Antibody variants against the sulfur relay protein TusB/DsrH

The surface this antibody Fv covers on TusB/DsrH, a sulfur relay protein from Pasteurellaceae, is made largely of loops, with neighbouring stretches of strand and helix. It mixes charged, polar and hydrophobic side chains. The structures here are computed, so every effect on binding is a prediction rather than a measurement.

Target sequence: MLYTLSKAQYDKQELTTLLAQLQPTDALLLWQDGVLQAVKNPQLFTNRENVVALAQDLQARNLTTTVKTISLEQAVKLTEAFYPQMSL

Starting binder: VH: QVQLQQSGPRLVRPSQTLSLTCAISGDSVSDDLNYWSWIRQSPSRGLEWLGRTYLDGSWKNDYAVSVKSRITVNPDTSRNQFTLQLNSVTPEDTALYYCARRPFIRSPNNKDYWGQGTLVTVSS VL: QSALTQPASVSGSPGQSITISCTGTSSIAEYMDLITWYQQHPDKAPKVLLFYVSYRPSGVSSRFSGSKSGNTASLTISGLQAEDQADYHCSSKASDTTYVFGGGTKLTVL

Computed backbone of the complex, before any changes:
Amino acid sequence: MLYTLSKAQYDKQELTTLLAQLQPTDALLLWQDGVLQAVKNPQLFTNRENVVALAQDLQARNLTTTVKTISLEQAVKLTEAFYPQMSL
Amino acid sequence: QVQLQQSGPRLVRPSQTLSLTCAISGDSVSDDLNYWSWIRQSPSRGLEWLGRTYLDGSWKNDYAVSVKSRITVNPDTSRNQFTLQLNSVTPEDTALYYCARRPFIRSPNNKDYWGQGTLVTVSS
Amino acid sequence: QSALTQPASVSGSPGQSITISCTGTSSIAEYMDLITWYQQHPDKAPKVLLFYVSYRPSGVSSRFSGSKSGNTASLTISGLQAEDQADYHCSSKASDTTYVFGGGTKLTVL
């Protein structure tokens, strides 16, 4: 599955619980205001190889992160590899 | 359909720079869903991950601690390839060198692609 | 002196099951859920057999299975066949940004 985070705020405990439910073959995309989670809570993502953030949404907010970033074109390819999609 | 074709010298003298090229077909080095990596293999140390280049807003590099002071991995977008440079080589750098494309997110359908390997001997 | 330790060799007869271990040091204990197993036939590049400890890519036989207990990951090959004779390597992250391989295990099919 492809999970997406689009909101500016998540309860940290709720976010931790959602991340614990991801299967290793799932992917998580941070986009829109969800890219703030890569900056606010980077420690939640450092031991994961299935989390990416949309670069244009980081750039639009003047943010930088250690989380791997992708272009919009690559986000489309991601939706072809991981489905169905679920917004969290 | 993705292929990685390696080229470079088979013999390098100690203290010189080892340089290898990995040409990509069926994909783009600018694909930001992949790591472009160098791995080497020797009988005494087995497989060793050396480093990678990848696009993450800008071009980034990560290198193994053991070679970090001597290694450079560069993309060449105009030629659709990436390169390895290893400075100040010694006979301990004698190995079979591989380039590889690895997806940064694994899935059941995402495969690693490896070059054919280049045996490099460091000898005087 | 890899952070991942494998036995140098294992052997088994056709039809048997064998297990290859891969033990991480304390320095990479937090990365052991990212263990990837590779099969390498002579004169070939390595091929992924399992990733994230136990997940098989498409096209890999169900005879290959993986597990982890503590800091030790295990590759199990059931119904051993002559074509399984190869070198087997484990790998994982060594840090947030770097990777390491185990020393490799030569499997001989008797």

Numbering runs sequentially along each chain and follows no antibody scheme. Each candidate is built on the running best, initially the starting binder, and compared with it.

How is recognition affected by changing heavy-chain phenylalanine 104 to valine and light-chain leucine 34 to histidine? Predicted recognition improves greatly, and this candidate becomes the running best. The smaller valine stays against target Lys68 but leaves Val52, while histidine, like leucine, rests against target Glu49. New hydrogen bonds join the heavy-chain Arg106 backbone to target Asn50, and light-chain Tyr52 to target Glu49 and Asn50. The loops may settle better, but neither replacement can be credited alone.

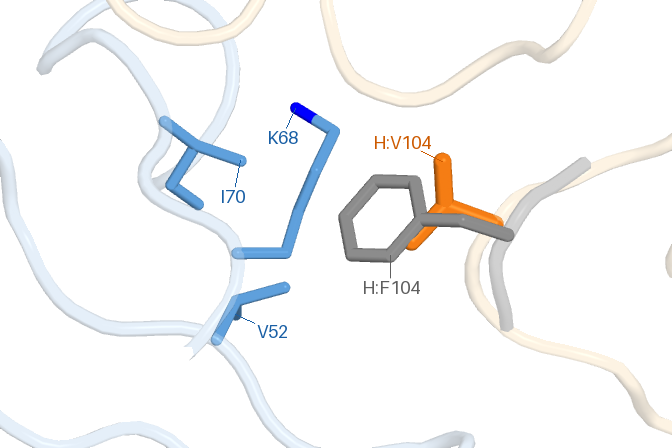
Heavy-chain phenylalanine 104 (gray) to valine (orange), with target Val52, Lys68 and Ile70 (blue). Here and below, any dashes link polar atoms that lie close in one sampled model; the description keeps to bonds found in a majority of the models.

Is binding impaired by changing heavy-chain aspartate 56 to asparagine? Yes, predicted binding is impaired, and aspartate stays. Either CDR-H2 residue touches target Lys68 and hydrogen-bonds to Thr69, so the contacts do not explain the difference. Losing a negative charge near the lysine may matter.

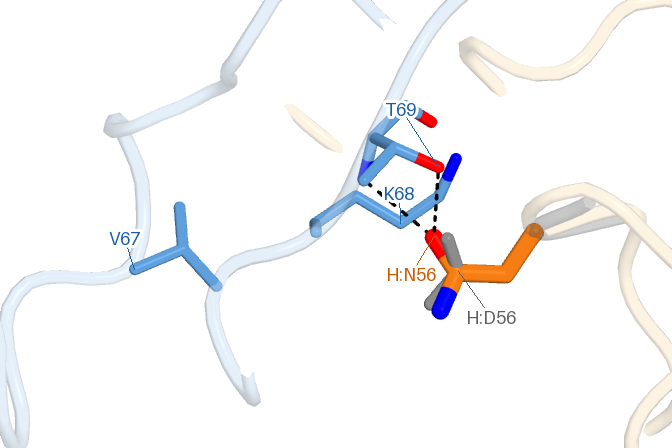
Heavy-chain aspartate 56 to asparagine, with target Val67, Lys68 and Thr69.

What does changing light-chain histidine 34 to phenylalanine do to the strength of the complex? It is predicted to strengthen it, and phenylalanine is carried forward. This CDR-L1 residue keeps its contact with target Glu49 and adds Arg48, perhaps because a nonpolar ring suits the hydrocarbon portions of those side chains. Heavy-chain Tyr35 also comes against target Lys68.

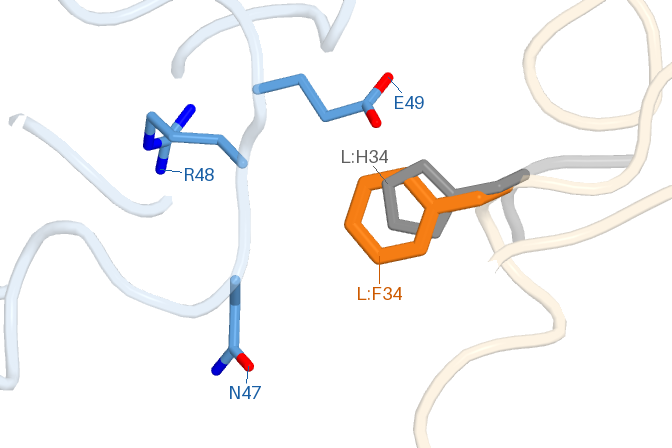
Light-chain histidine 34 to phenylalanine, with target Asn47, Arg48 and Glu49.

Suppose heavy-chain glycine 57 changes to methionine: what happens to binding? It is expected to improve, and methionine joins the running best. Glycine only grazes target Thr69, whereas methionine reaches from CDR-H2 to lie against Thr69 and the target's helical Ala55, Leu58 and Gln59. Its flexible, nonpolar side chain probably buries surface that glycine leaves open.

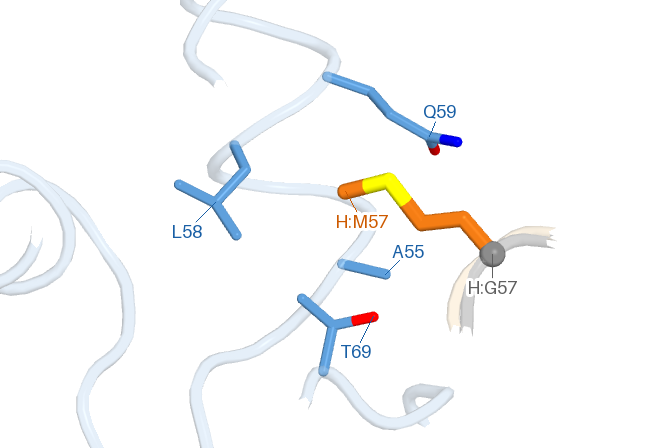
Heavy-chain glycine 57 to methionine, with target Ala55, Leu58, Gln59 and Thr69.

How does recognition respond to changing heavy-chain tyrosine 35 to glutamate? Predicted recognition suffers badly, so tyrosine remains. Its CDR-H1 side chain leans on target Lys68, while glutamate finds no lasting contact, and heavy-chain Asp31 and Asp32 lose some packing too. An opposite charge apparently cannot substitute for a ring against this lysine.

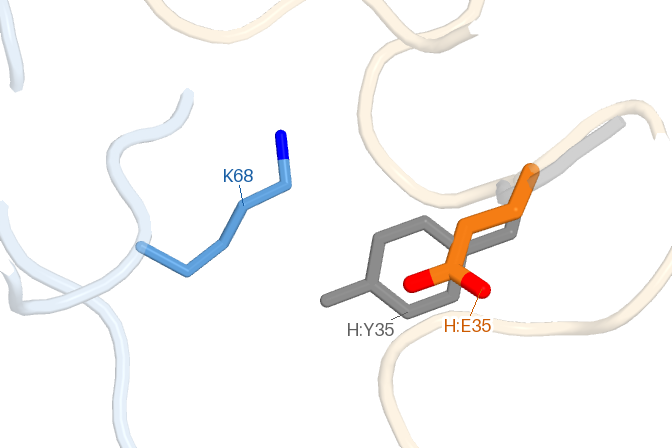
Heavy-chain tyrosine 35 to glutamate, with target Lys68.

Does changing light-chain tyrosine 52 to glutamine impair binding? Yes, modelled binding is impaired, and the running best stands. Glutamine in CDR-L2 still touches target Pro24 and hydrogen-bonds to Glu49, but loses the packing against Glu49 and the hydrogen bond to Asn50. Tyrosine seems useful for combining a broad ring with a polar tip.

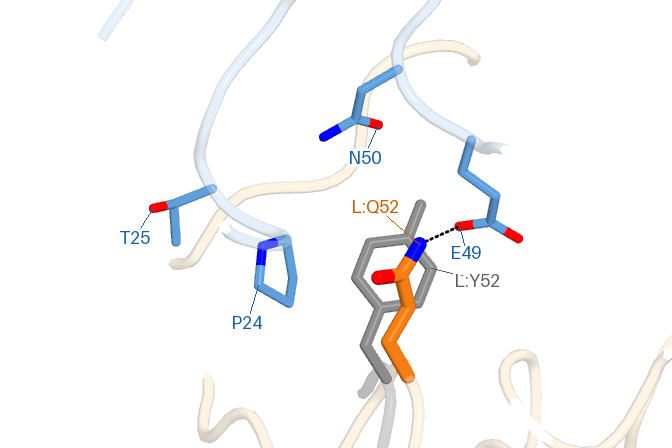
Light-chain tyrosine 52 to glutamine, with target Pro24, Glu49 and Asn50.

What does changing heavy-chain arginine 102 to methionine do to the complex? It is predicted to weaken it, so arginine is kept. Neutral methionine loses the CDR-H3 salt bridge to target Glu49 and makes no stable contact instead. Light-chain Lys93 forms its own salt bridge with that glutamate, apparently without making up the loss.

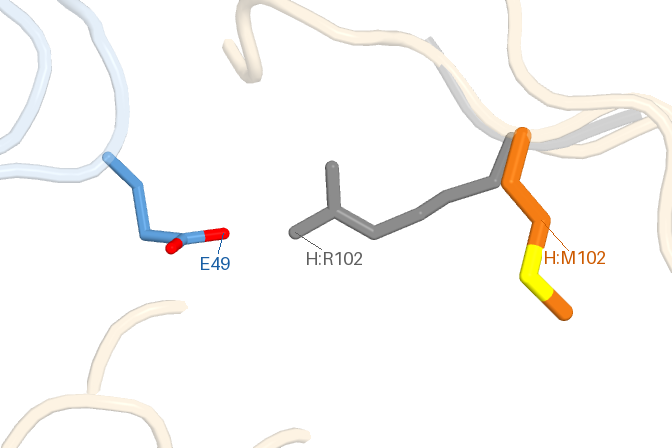
Heavy-chain arginine 102 to methionine, with target Glu49.

Suppose heavy-chain leucine 33 changes to tyrosine: how does binding fare? It is expected to weaken, and leucine stays. Leucine in CDR-H1 sits against target Ile70 and Gln74; tyrosine keeps Gln74 but trades Ile70 for Leu78. The larger ring may disturb its neighbours, since heavy-chain Asp31 and Asp32 stop packing against target Gln74, although Asp31 gains a hydrogen bond there.

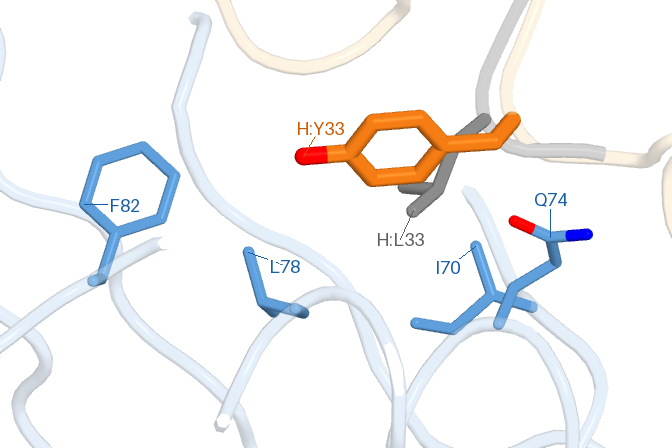
Heavy-chain leucine 33 to tyrosine, with target Ile70, Gln74 and Leu78.

What is the effect on recognition of changing heavy-chain isoleucine 105 to glutamine? Predicted recognition suffers, and the candidate is set aside. Isoleucine in CDR-H3 nestles among target Ala27, Asn50, Leu78 and Phe82. Glutamine gains hydrogen bonds to the target backbone at Pro24 and Asp26 but leaves Leu78, and target Asn50 loses its bonds to heavy-chain Arg106 and light-chain Tyr52. This largely hydrophobic patch seems to prefer a nonpolar partner.

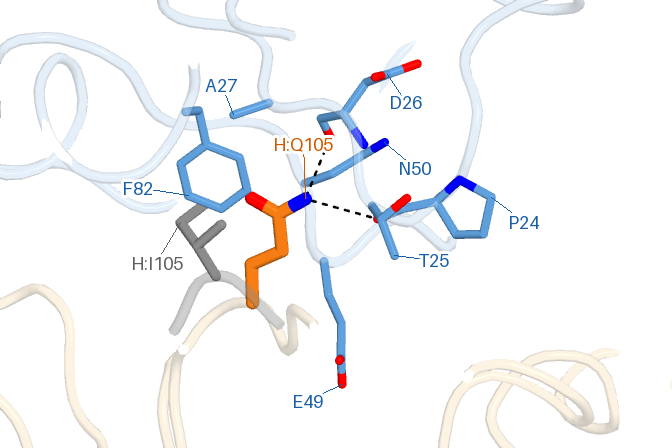
Heavy-chain isoleucine 105 to glutamine, with target Pro24, Asp26, Ala27, Asn50 and Phe82.

Is binding impaired by changing heavy-chain aspartate 56 to tyrosine and light-chain phenylalanine 34 to aspartate? Yes, severely in the prediction, and neither is kept. The old residues meet target Lys68 and Thr69, and Arg48 and Glu49, respectively. This candidate cannot be placed reliably on the target, so its contacts offer no explanation.

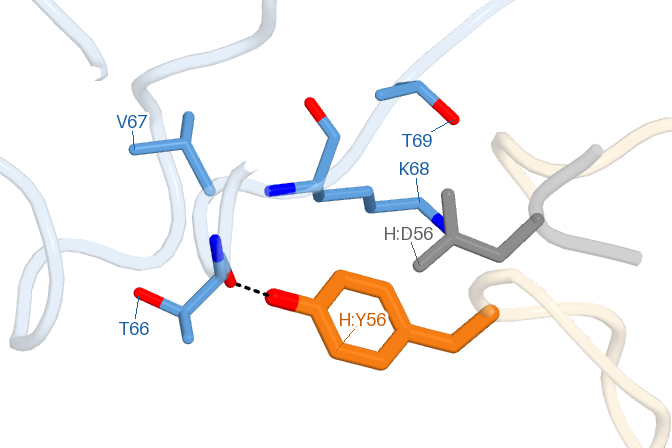
Heavy-chain aspartate 56 to tyrosine, with target Lys68 and Thr69.

What happens to the strength of the complex on changing heavy-chain isoleucine 105 to valine and light-chain phenylalanine 34 to tyrosine? Its computed strength falls, leaving the running best unchanged. The shorter valine loses target Ala27, while tyrosine keeps the ring's contacts and adds a hydrogen bond to the target Glu49 backbone. An underfilled hydrophobic patch is plausible, but the replacements' effects cannot be separated.

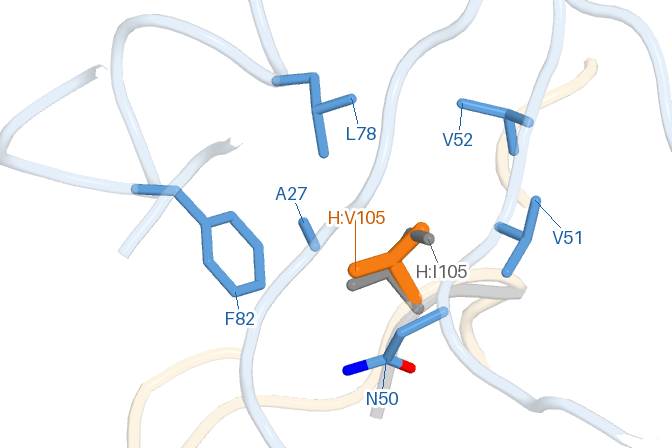
Heavy-chain isoleucine 105 to valine, with target Ala27, Asn50, Leu78 and Phe82.

Suppose heavy-chain isoleucine 105 changes to phenylalanine: what becomes of binding? It is expected to weaken, so isoleucine remains. The ring keeps isoleucine's partners and adds target Val52, yet the backbone hydrogen bond from heavy-chain Arg106 to target Asn50 disappears. Extra bulk may shift the loop at a cost that the added contact does not repay.

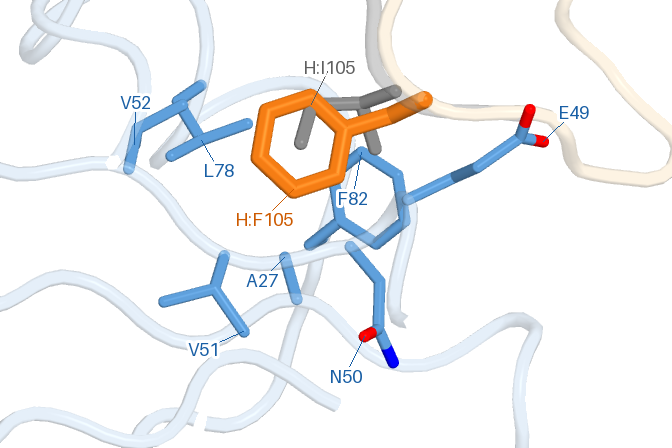
Heavy-chain isoleucine 105 to phenylalanine, with target Ala27, Asn50, Val52, Leu78 and Phe82.

How is recognition affected by changing heavy-chain aspartate 32 to asparagine and light-chain phenylalanine 34 to glutamate? Predicted recognition suffers greatly, and both are dropped. Aspartate in CDR-H1 hydrogen-bonds to target Ser71 and, through its backbone, to Lys68, while touching Ile70 and Gln74. Asparagine holds only the target Thr69 backbone. Meanwhile, glutamate brings a like charge close to target Glu49. Either change could contribute.

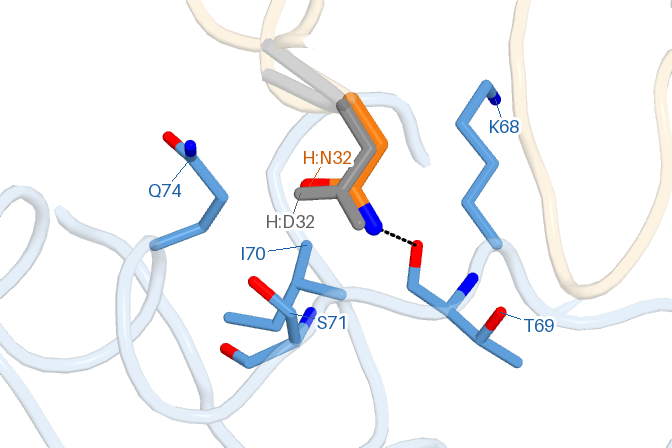
Heavy-chain aspartate 32 to asparagine, with target Lys68, Thr69 and Ser71.

Does changing heavy-chain serine 107 to aspartate and light-chain phenylalanine 51 to tyrosine impair binding? Yes, computed binding is impaired, and neither is retained. The CDR-H3 position still touches target Phe82, and the light-chain framework position still touches target Thr25. Some packing against target Gln74 and Arg48 is lost elsewhere, but the local contacts give no clear cause.

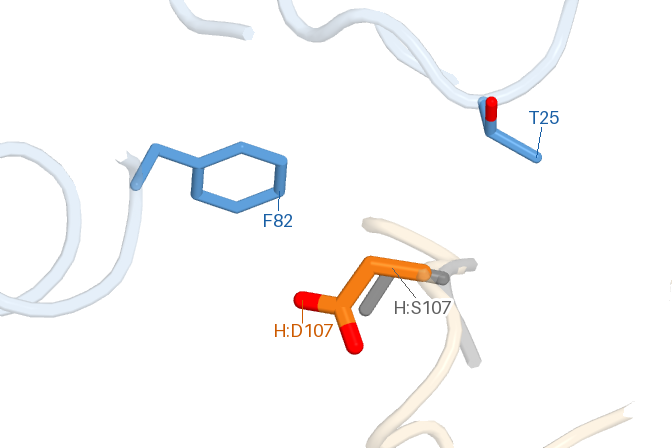
Heavy-chain serine 107 to aspartate, with target Thr25 and Phe82.

What does changing light-chain tyrosine 55 to leucine do to the complex? It is predicted to weaken it sharply, so tyrosine stays. This CDR-L2 tyrosine lies across target Pro24 and Thr25 and hydrogen-bonds to Gln23. Leucine keeps only Thr25, suggesting that this target loop needs the reach and polar tip of tyrosine.

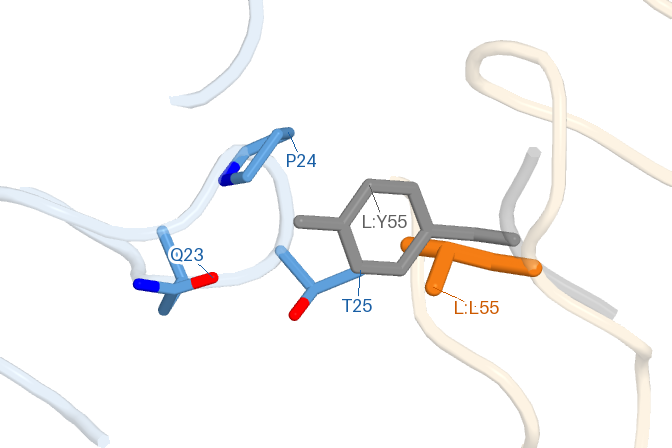
Light-chain tyrosine 55 to leucine, with target Gln23, Pro24 and Thr25.

Suppose heavy-chain arginine 106 changes to proline: what happens to binding? It is expected to weaken, and arginine is retained. The CDR-H3 backbone hydrogen bond to target Asn50 vanishes, and proline merely brushes target Pro24 and Glu49. Proline lacks an amide hydrogen and restricts backbone shape, either of which could explain the loss.

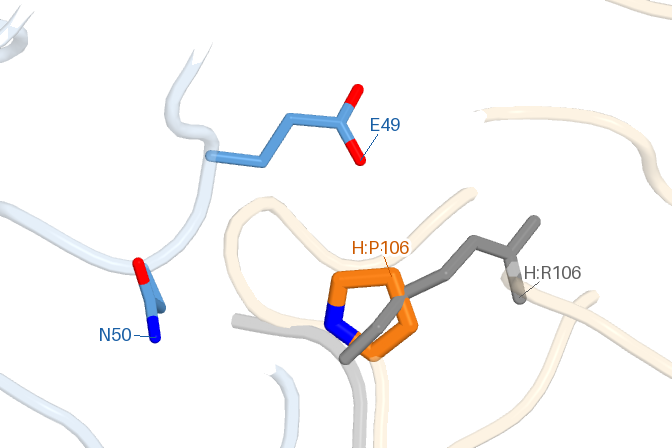
Heavy-chain arginine 106 to proline, with target Glu49 and Asn50.

How does recognition respond to changing heavy-chain isoleucine 105 to glutamine and light-chain tyrosine 55 to serine? Predicted recognition suffers heavily, and the running best stands. Glutamine again loses target Leu78, while serine gives up target Gln23 and Pro24 and scarcely reaches Thr25. The drop exceeds that for glutamine alone, suggesting an added cost from losing the tyrosine.

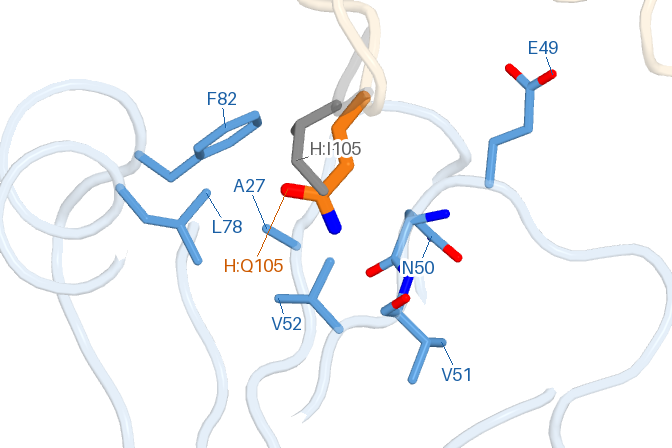
Heavy-chain isoleucine 105 to glutamine, with target Ala27, Asn50, Leu78 and Phe82.

Is binding impaired by changing heavy-chain aspartate 32 to alanine and heavy-chain leucine 33 to isoleucine? Yes, modelled binding is greatly impaired, and neither is adopted. Alanine preserves the backbone bond to target Lys68 but loses the hydrogen bonds to Ser71. Isoleucine exchanges target Ile70 for Lys77. The missing polar network is a likely contributor, though this pair does not isolate it.

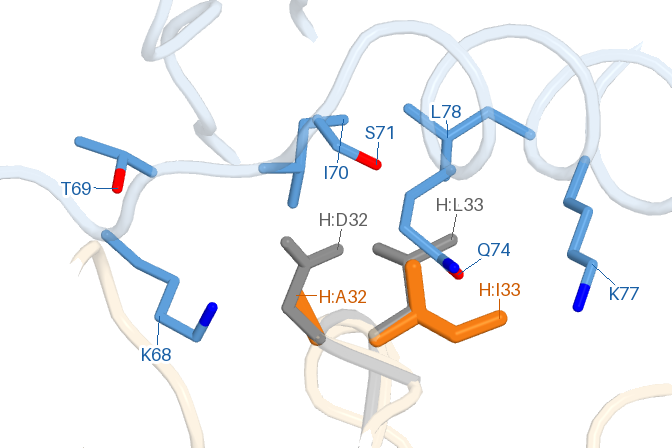
Heavy-chain aspartate 32 to alanine and leucine 33 to isoleucine, with target Lys68, Ile70, Ser71, Gln74 and Lys77.

The best design overall is the fourth candidate, which differs from the start by heavy-chain Val104 and Met57 and light-chain Phe34. Its interface is modelled with confidence, and it is predicted to bind far better than the starting binder.

Final binder: VH: QVQLQQSGPRLVRPSQTLSLTCAISGDSVSDDLNYWSWIRQSPSRGLEWLGRTYLDMSWKNDYAVSVKSRITVNPDTSRNQFTLQLNSVTPEDTALYYCARRPVIRSPNNKDYWGQGTLVTVSS VL: QSALTQPASVSGSPGQSITISCTGTSSIAEYMDFITWYQQHPDKAPKVLLFYVSYRPSGVSSRFSGSKSGNTASLTISGLQAEDQADYHCSSKASDTTYVFGGGTKLTVL

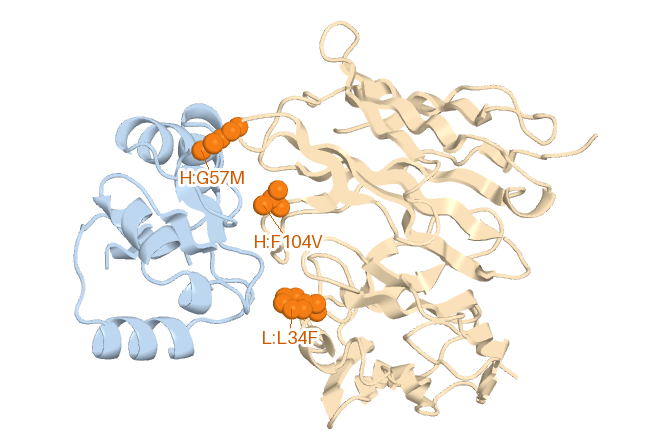
The final complex, with the target pale blue, the binder pale orange and side chains that differ from the start as orange spheres.

Along the target loop from Lys68 to Ser71, the predictions favor hydrogen-bonding aspartates at heavy-chain positions 32 and 56, with leucine at 33 and tyrosine at 35 for packing. A long nonpolar side chain, heavy-chain Met57, extends the interface onto the nearby helix. Heavy-chain Val104 belongs to the favored design, though its own contribution is unresolved. The target patch of Ala27, Leu78 and Phe82 is best served by a medium-sized hydrophobic residue, heavy-chain Ile105, beside a backbone at 106 that can bond to target Asn50.

Around target Glu49, the predictions favor the positive charge of heavy-chain Arg102 and the rings of light-chain Phe34 and Tyr52, while light-chain Tyr55 covers target Gln23 to Thr25. They argue against removing these tyrosine rings, neutralising the charged anchors, making heavy-chain position 105 polar or bulkier, or putting proline at 106. More tentatively, because the evidence comes from paired replacements, they also disfavor an acidic residue at light-chain position 34.